# A Helical Minibinder on a Lipocalin-Like Surface

The surface covered by the binder lay on a lipocalin-like domain-containing protein from Cytophagales. It was formed by several loops and the strands beside them, and it mixed hydrophobic side chains with polar and charged groups.

Target sequence: MKKLNTFFAGLMLLLLSLQVNAQTKKGVDYFEGKWKIAIPGTPLGDLKRLIILEKKDNGLSGVVKDDATGKEIAKISKVEVKDNEITIYYNANDVDAVLLLTRKDDEHVAGNLLEAYTVEGIRVKE

Starting binder, a 74-residue minibinder: MNEEEKEIIKIFEEFIKIIVREFGKKKAKKILKAILKELKKILKDASSSGPPEEIIEFLKELIKQFEIALLQLN

Backbone model:
């Protein structure tokens, strides 16, 4: 009884370890790609953007686009990358935007813009 | 923020909506940029030896309203 329970506990830990390594991307590998973000409740209604992030020099770079038209709003100035979080810096209309995105699950992020406005985001599948 | 500051925030939210509606995107950007520039100057001057921290935080909140509006007008 005790030896069998220990065997199943060890097997479960091994399987969990294999699943974590095979299923969990982080940092640059997780955040690379396209993201649709939405910011509800701004003075002018909902803000919607497409964020395109590409690998560059062990980090990320990219652009911010209007979600509806695909027009480029700005080039991203800098991306600070952590395992489960990025900070995206860009300038548009003389405003220095700071966009924080935190991993929620494989397809969702959440965060804020300007340390004030709640952001929700979903990965664009290809 | 106190109730008066919350009311002022709402007034500026409506002001931003009216400016965009009445002048259109391009002219509204110019007006909002000018106001943002003045608010940032007021904040900078106040930070050196100015009003209480609560007023500083209120100015920062007001600045953020104009910033998000400008980011949205792209």
């Amino acid at each position: 009884m005790k030896k069998l329970n220990t065997f199943f506990a060890g097997l479960m830990l091994l399987l969990l370890s294999l699943q974590v390594n095979a299923q969990t991307k982080k940092g640059v590998d997780y955040f690379e790609g396209k993201w649709k973000i939405a910011i509800p409740g701004t003075p002018l209604g909902d803000l919607k953007r497409l964020i395109i992030l590409e690998k560059k020099d062990n980090g990320l770079s990219g652009v911010v686009k209007d979600d509806a038209t695909g027009k480029e709003i700005a080039k991203i100035s800098k991306v600070e990358v952590k395992d489960n979080e990025i900070t995206i810096y860009y300038n548009a209309n003389d405003v220095d935007a700071v966009l924080l995105l935190t991993r929620k699950d494989d397809e969702h992020v959440a965060g804020n813009l300007l340390e004030a406005y709640t952001v929700e985001g979903i990965r664009v599948k290809e | 923020m106190n109730e008066e500051e919350k009311e002022i925030i709402k007034i500026f939210e409506e002001f931003i909506k009216i400016i965009v509606r009445e002048f259109g995107k391009k002219k509204a950007k110019k007006i909002l940029k000018a106001i943002l520039k003045e608010l940032k100057k007021i904040l900078k001057d106040a930070s050196s030896s100015g009003p209480p921290e609560e007023i500083i935080e209120f100015l920062k909140e007001l600045i953020k309203q104009f910033e998000i509006a400008l980011l949205q007008l792209n």

All structures and binding outcomes described here were computed, and none was checked by experiment. The binder began with its third helix lying across the site and its first and second helices touching loops on either side. Each design made one change to the parent sequence, meaning the best sequence found up to that point, and was judged against it.

## 1. Ile68Lys

Binder Ile68, in the third helix, rested against target Thr42, Pro43, Leu113 and Tyr117. The short version for Ile68Lys was a prediction of far worse binding, and the parent sequence was kept. The variant had no dependable modelled position on the target. A charged amine was probably a poor substitute for a branched hydrocarbon among these largely nonpolar neighbors.

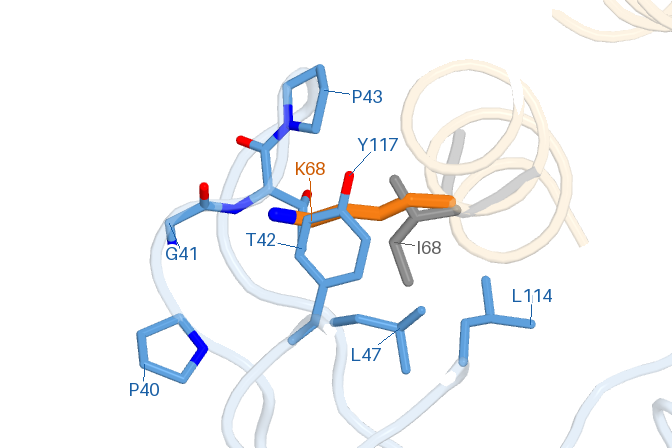
Ile68Lys overlaid on the parent pose near target Thr42, Pro43 and Tyr117, with the old side chain gray, the new one orange and target residues blue. Here and below, any dashes link polar atoms that lie close in one sampled model; the text follows the consensus of the predictions, so the two can differ.

## 2. Leu36Pro

Binder Leu36, in the second helix, only grazed target Val95. The Leu36Pro variant was expected to bind about as well as the parent sequence, which stayed in place. Proline made no lasting contact with the target, and binder Leu70 stopped packing against target Asn93. Although proline usually strains a helix, this position apparently contributed too little to the interface for the change to register.

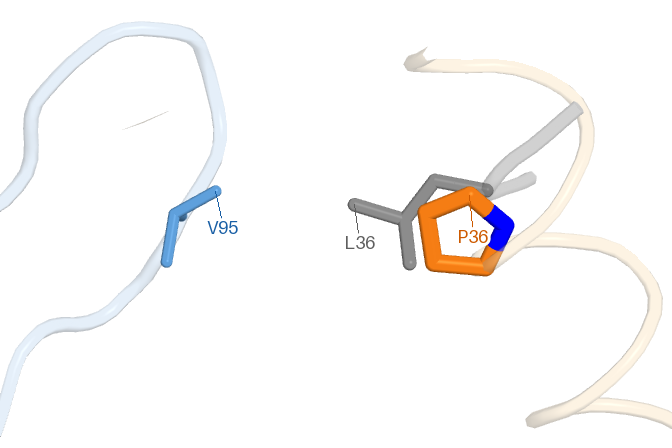
Leu36Pro beside target Val95.

## 3. Gln72Tyr

Binder Gln72, in the third helix, hydrogen-bonded to target Thr42 and to the backbone of Leu44, Gly45 and Asp46, while leaning on Leu44 and Leu47. Computationally, the binder carrying Gln72Tyr bound more favorably, and it became the parent sequence.

Tyrosine kept the hydrogen bond to the Leu44 backbone and lay along the target loop from Leu44 to Leu47, and its own backbone bonded to target Arg49. The broad ring probably covered enough of the loop to outweigh the hydrogen bonds it gave up.

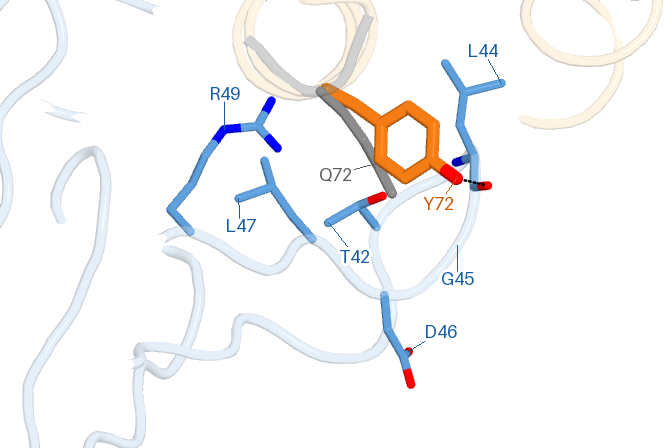
Gln72Tyr with target Thr42, Leu44 to Leu47, and Arg49.

## 4. Glu13Tyr

Binder Glu13, in the first helix, lay against target Pro43. The predicted affinity of the Glu13Tyr variant sank far below that of the parent sequence, and the change was dropped. Tyrosine reached both Pro43 and Leu44, but binder Lys17 moved from Pro43 to Leu44, Val20 lost Leu44, and Ile68 lost Pro43. The ring may have gained its contacts by displacing neighbors that already fitted this loop.

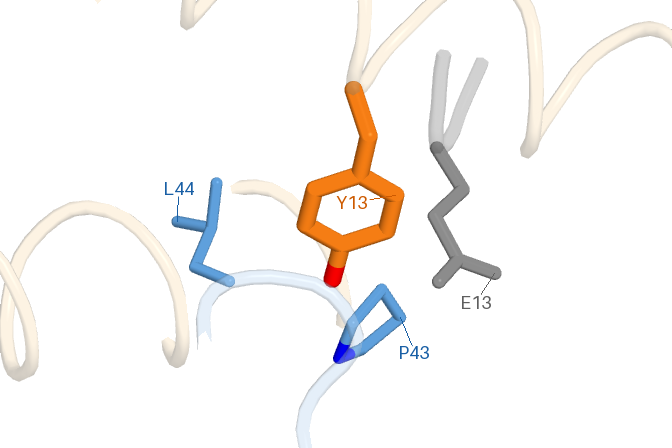
Glu13Tyr beside target Pro43 and Leu44.

## 5. Tyr72Arg

Binder Tyr72 covered the target loop from Leu44 to Leu47 and hydrogen-bonded to the Leu44 backbone. For Tyr72Arg, the prediction in brief was much weaker binding, so tyrosine remained. No reliable arrangement of the complex emerged. Both neutral residues, glutamine and tyrosine, had been accommodated here, which suggested that a positive charge was unwelcome so near target Arg49.

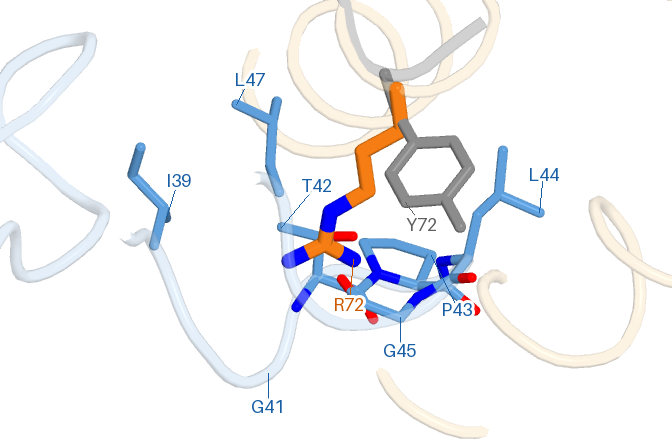
Tyr72Arg overlaid on the parent pose near target Thr42, Pro43, Leu44 and Leu47.

## 6. Leu71Met

Binder Leu71, in the third helix, sat among target Ala92, Val95, Ala97, Leu113 and Leu114, with its backbone hydrogen-bonded to Arg49. The Leu71Met variant was expected to bind less tightly than the parent sequence and was set aside.

Methionine preserved the backbone bond and most of the packing but traded Ala92 for target Tyr90, while binder Asn74 gained contact with target Asn93. The flexible, unbranched chain suited the hydrophobic pocket chemically but probably filled it less snugly.

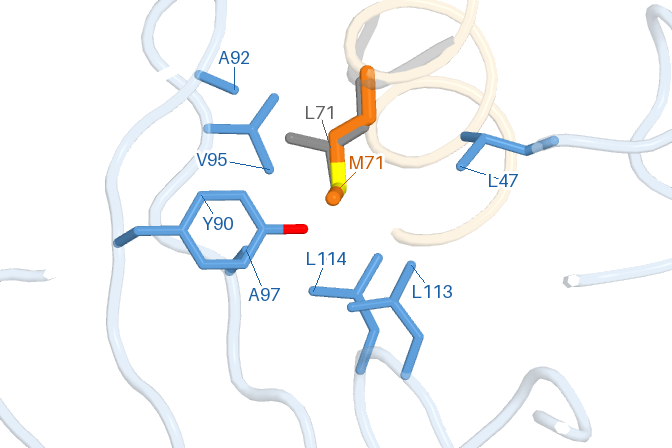
Leu71Met among target Tyr90, Ala92, Val95, Ala97, Leu113 and Leu114.

## 7. Leu71Ala

Leu71Ala shortened the same binder side chain, which had reached target Val95, Leu113 and their neighbors, to a methyl group. Computationally, this binder compared very unfavorably with the parent sequence, and leucine stayed. Its placement on the target was uncertain. Alanine presumably left the pocket mostly empty, so nonpolar character was not enough without sufficient volume.

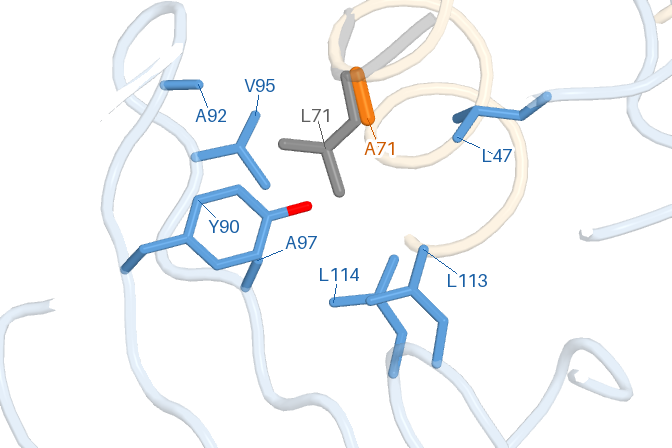
Leu71Ala overlaid on the parent pose among target Ala92, Val95, Leu113 and Leu114.

## 8. Leu70Phe

Binder Leu70, in the third helix, packed against target Asn93 and Val95 and bonded to Asn93 through its backbone. The Leu70Phe variant's predicted affinity fell well below that of the parent sequence, and it was not carried forward. The model gave no trustworthy binding mode. The rigid ring may have been too bulky to sit where leucine had.

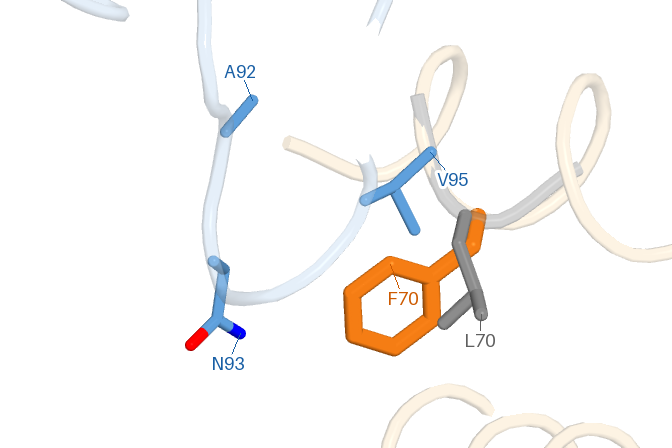
Leu70Phe near target Ala92, Asn93 and Val95.

## 9. Glu67Asp

Binder Glu67, in the third helix, leaned on target Val95. In short, Glu67Asp was likely to bind worse according to the model, and glutamate was retained. Aspartate still touched Val95, so the contacts did not explain the loss. Its shorter nonpolar stem or its lower helix propensity could have contributed.

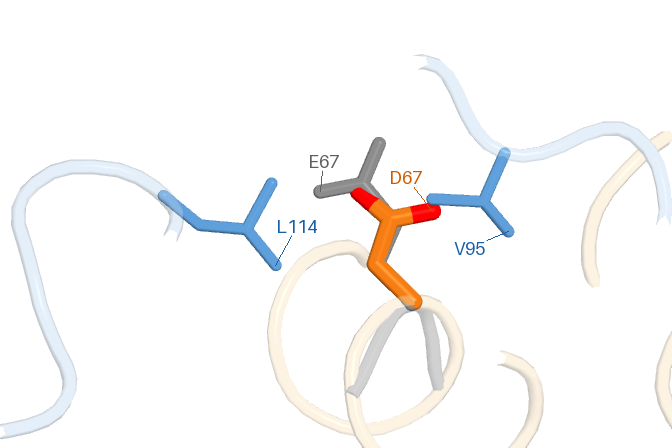
Glu67Asp beside target Val95 and Leu114.

## 10. Leu71Gln

Leu71Gln placed an amide where binder Leu71 had contacted target Ala92, Val95, Ala97, Leu113 and Leu114. The variant was expected to bind far less tightly than the parent sequence and was discarded. It could not be placed on the target with confidence. Glutamine is close to leucine in size, but its amide would probably have shed water without finding good hydrogen-bond partners in the pocket.

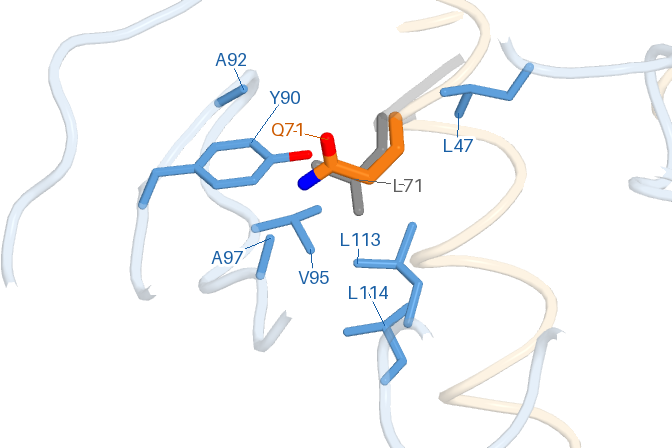
Leu71Gln overlaid on the parent pose among target Val95, Ala97, Leu113 and Leu114.

## 11. Leu71Lys

Leu71Lys put a long, positively charged side chain in place of the binder leucine that occupied this pocket. In the computation it bound much less favorably than the parent sequence, which was again kept. No convincing complex was obtained. The hydrocarbon stem of lysine probably could not offset the cost of burying its charge.

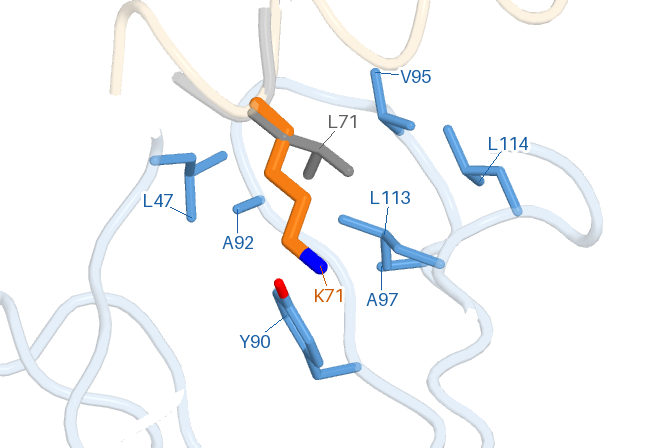
Leu71Lys overlaid on the parent pose among target Ala92, Val95, Leu113 and Leu114.

## 12. Lys29Ile

Binder Lys29, in the second helix, made only glancing contact with target Asn93. The predicted affinity of Lys29Ile stayed about level with that of the parent sequence, and lysine was left in place. Isoleucine packed against Asn93, while binder Tyr72 lost contact with target Asp46. Extra hydrocarbon beside a polar loop residue apparently offered little.

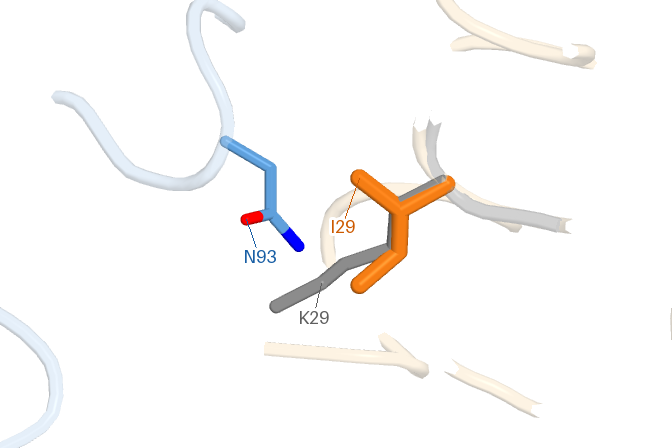
Lys29Ile beside target Asn93.

## 13. Lys64Asp

Binder Lys64, in the third helix, hydrogen-bonded through its backbone to target Tyr117. The short verdict on Lys64Asp was far worse predicted binding, and the change was rejected.

Aspartate lost that bond and merely brushed target Leu114, Ala116 and Tyr117. Binder Gln65 gained contact with target Pro43 and the backbone of binder Leu73 bonded to target Asn93, but Tyr72 lost both its packing on Asp46 and its backbone bond to Arg49. The helix seemed to have shifted, perhaps because the new negative charge lay near target Glu115.

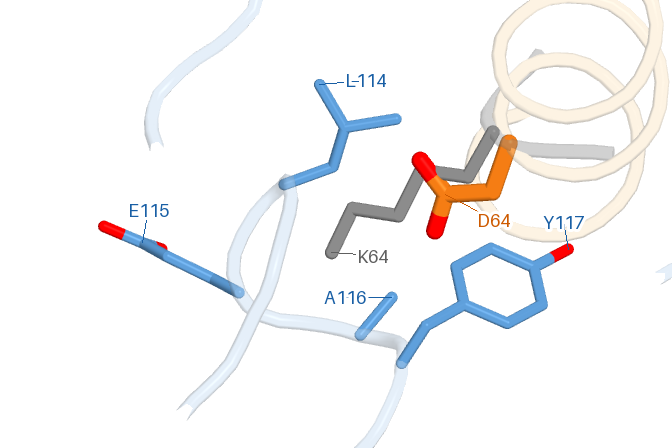
Lys64Asp beside target Leu114, Glu115, Ala116 and Tyr117.

## 14. Ala69Leu

Binder Ala69, in the third helix, lay just within reach of target Leu44. The Ala69Leu variant was expected to bind much more weakly than the parent sequence, so alanine stayed. The modelled complex had no well-defined geometry. There was probably too little room for leucine, since binder Ile16, Val20, Tyr72 and Leu73 already gathered around Leu44.

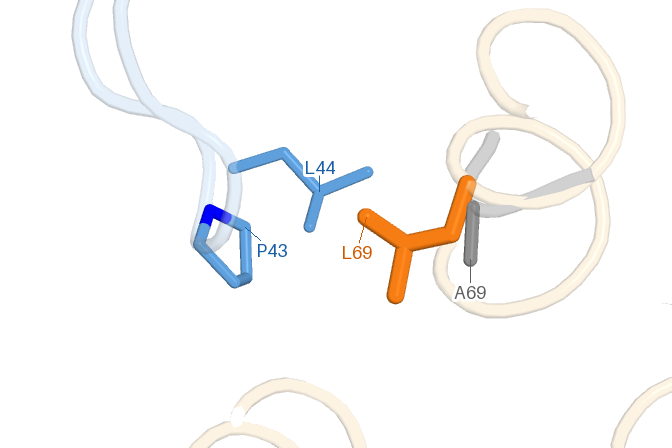
Ala69Leu near target Pro43 and Leu44.

## 15. Asn74Ala

Binder Asn74, the terminal residue just past the third helix, packed against target Ile73 and hydrogen-bonded to target Asn93. Computationally, the binder carrying Asn74Ala bound more favorably than the parent sequence and replaced it, keeping Tyr72.

Alanine only skimmed target Arg49, Ile73, Ala92 and Asn93, so new contacts did not account for the gain. One possibility was that the asparagine's hydrogen bond had not repaid the cost of drawing its amide out of water.

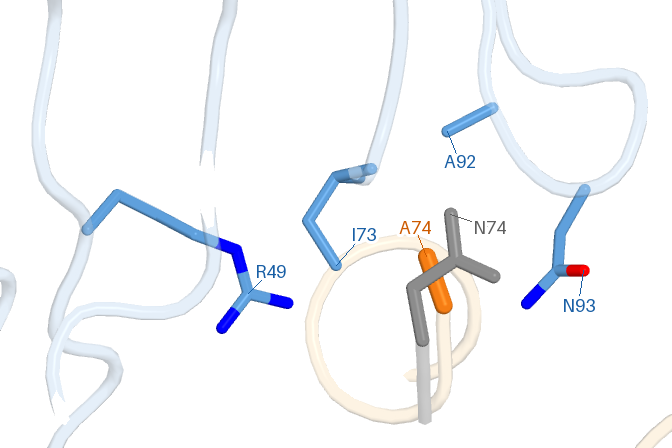
Asn74Ala near target Arg49, Ile73, Ala92 and Asn93.

## 16. Ile16Leu

Binder Ile16, in the first helix, rested on target Pro43 and Leu44. With Ile16Leu, predicted affinity remained close to that of the parent sequence, and the change was not adopted. Leucine held Pro43 but not Leu44. Binder Lys17 lost Pro43, while binder Lys33 gained packing on target Asp94. The position appeared to accept either branched shape.

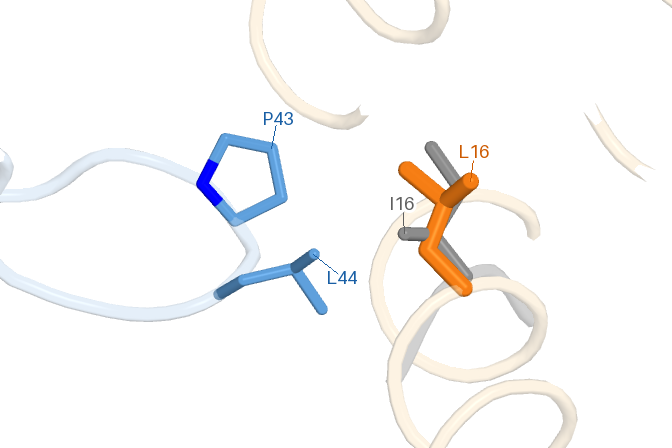
Ile16Leu beside target Pro43 and Leu44.

## 17. Leu70Asp

Leu70Asp introduced a carboxylate where binder Leu70 had lain against target Asn93 and Val95. The prediction, in short, was far worse binding, and leucine was kept. The binder found no secure position in the model. Aspartate removed nonpolar cover from Val95 and may have been repelled by target Asp94. Together with the phenylalanine result, this suggested that both size and polarity mattered here.

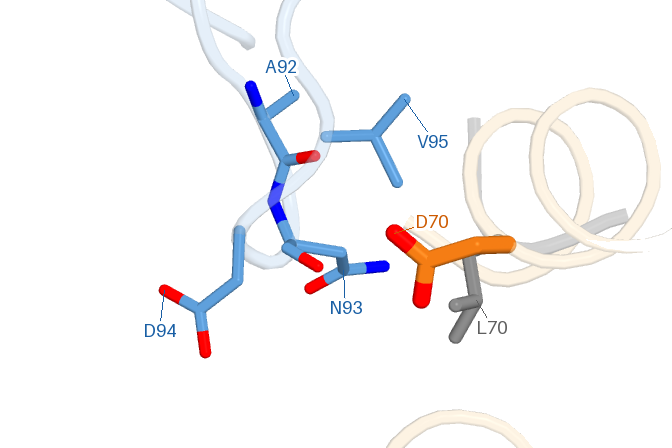
Leu70Asp overlaid on the parent pose near target Ala92, Asn93, Asp94 and Val95.

## 18. Leu71Lys

Leu71Lys was next made in the parent sequence carrying Ala74, where binder Leu71 still contacted target Ala92, Val95, Ala97, Leu113 and Leu114. The variant was expected to bind far less tightly and was dropped. As before, its position on the target was unresolved. The altered terminus had apparently done nothing to make the pocket accept a charge.

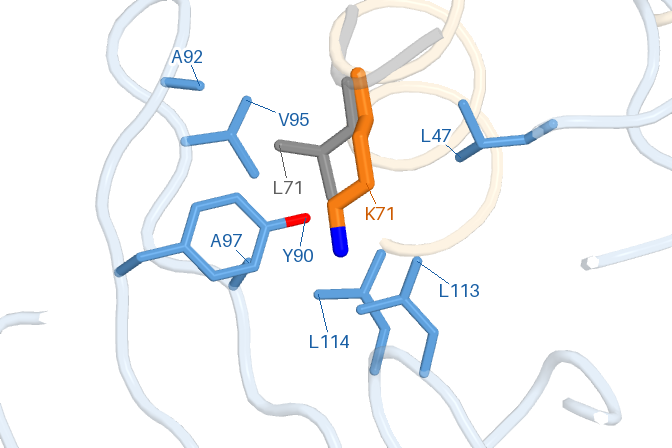
Leu71Lys overlaid on the parent pose among target Val95, Ala97, Leu113 and Leu114.

## The resulting binder

The best sequence overall was design 15, which combined Gln72Tyr and Asn74Ala. It was predicted to bind far better than the starting binder, with a confidently modelled interface.

Final sequence: MNEEEKEIIKIFEEFIKIIVREFGKKKAKKILKAILKELKKILKDASSSGPPEEIIEFLKELIKQFEIALLYLA

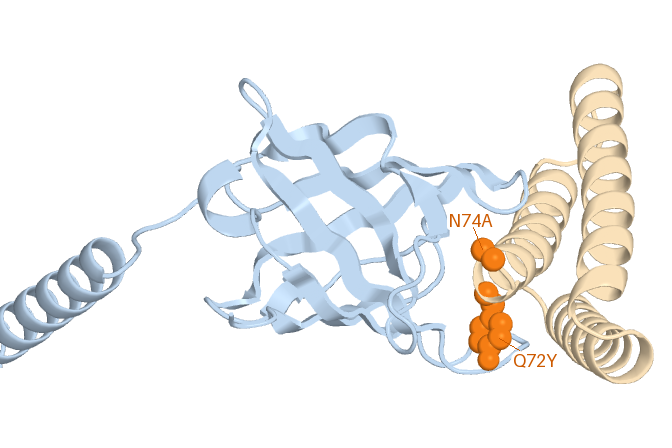
The whole final complex, with the target pale blue, the binder pale orange and the side chains changed from the start as orange spheres.

## What the target favored

The predictions favored an interface carried by the end of the binder's third helix. Position 71 needed a well-fitting hydrophobic side chain in the pocket lined by target Ala92, Val95, Ala97, Leu113 and Leu114. Leucine did best, methionine was poorer, and small, polar or charged residues were much poorer. Binder Ile68 and Leu70 supplied further aliphatic packing, while Tyr72 laid a neutral aromatic ring along the target loop from Leu44 to Leu47. Backbone hydrogen bonds to target Arg49, Asn93 and Tyr117 accompanied this packing.

Around that core, the models preferred alanine at binder positions 69 and 74, lysine at 64 and glutamate at 67. Positions 16, 29 and 36 tolerated the changes tried, and the salt bridge from binder Lys33 to target Asp94 persisted but was never tested directly. The predictions argued against charge at binder positions 68, 70, 71 and 72, aspartate at 64 and 67, and added bulk at 13, 69 and 70.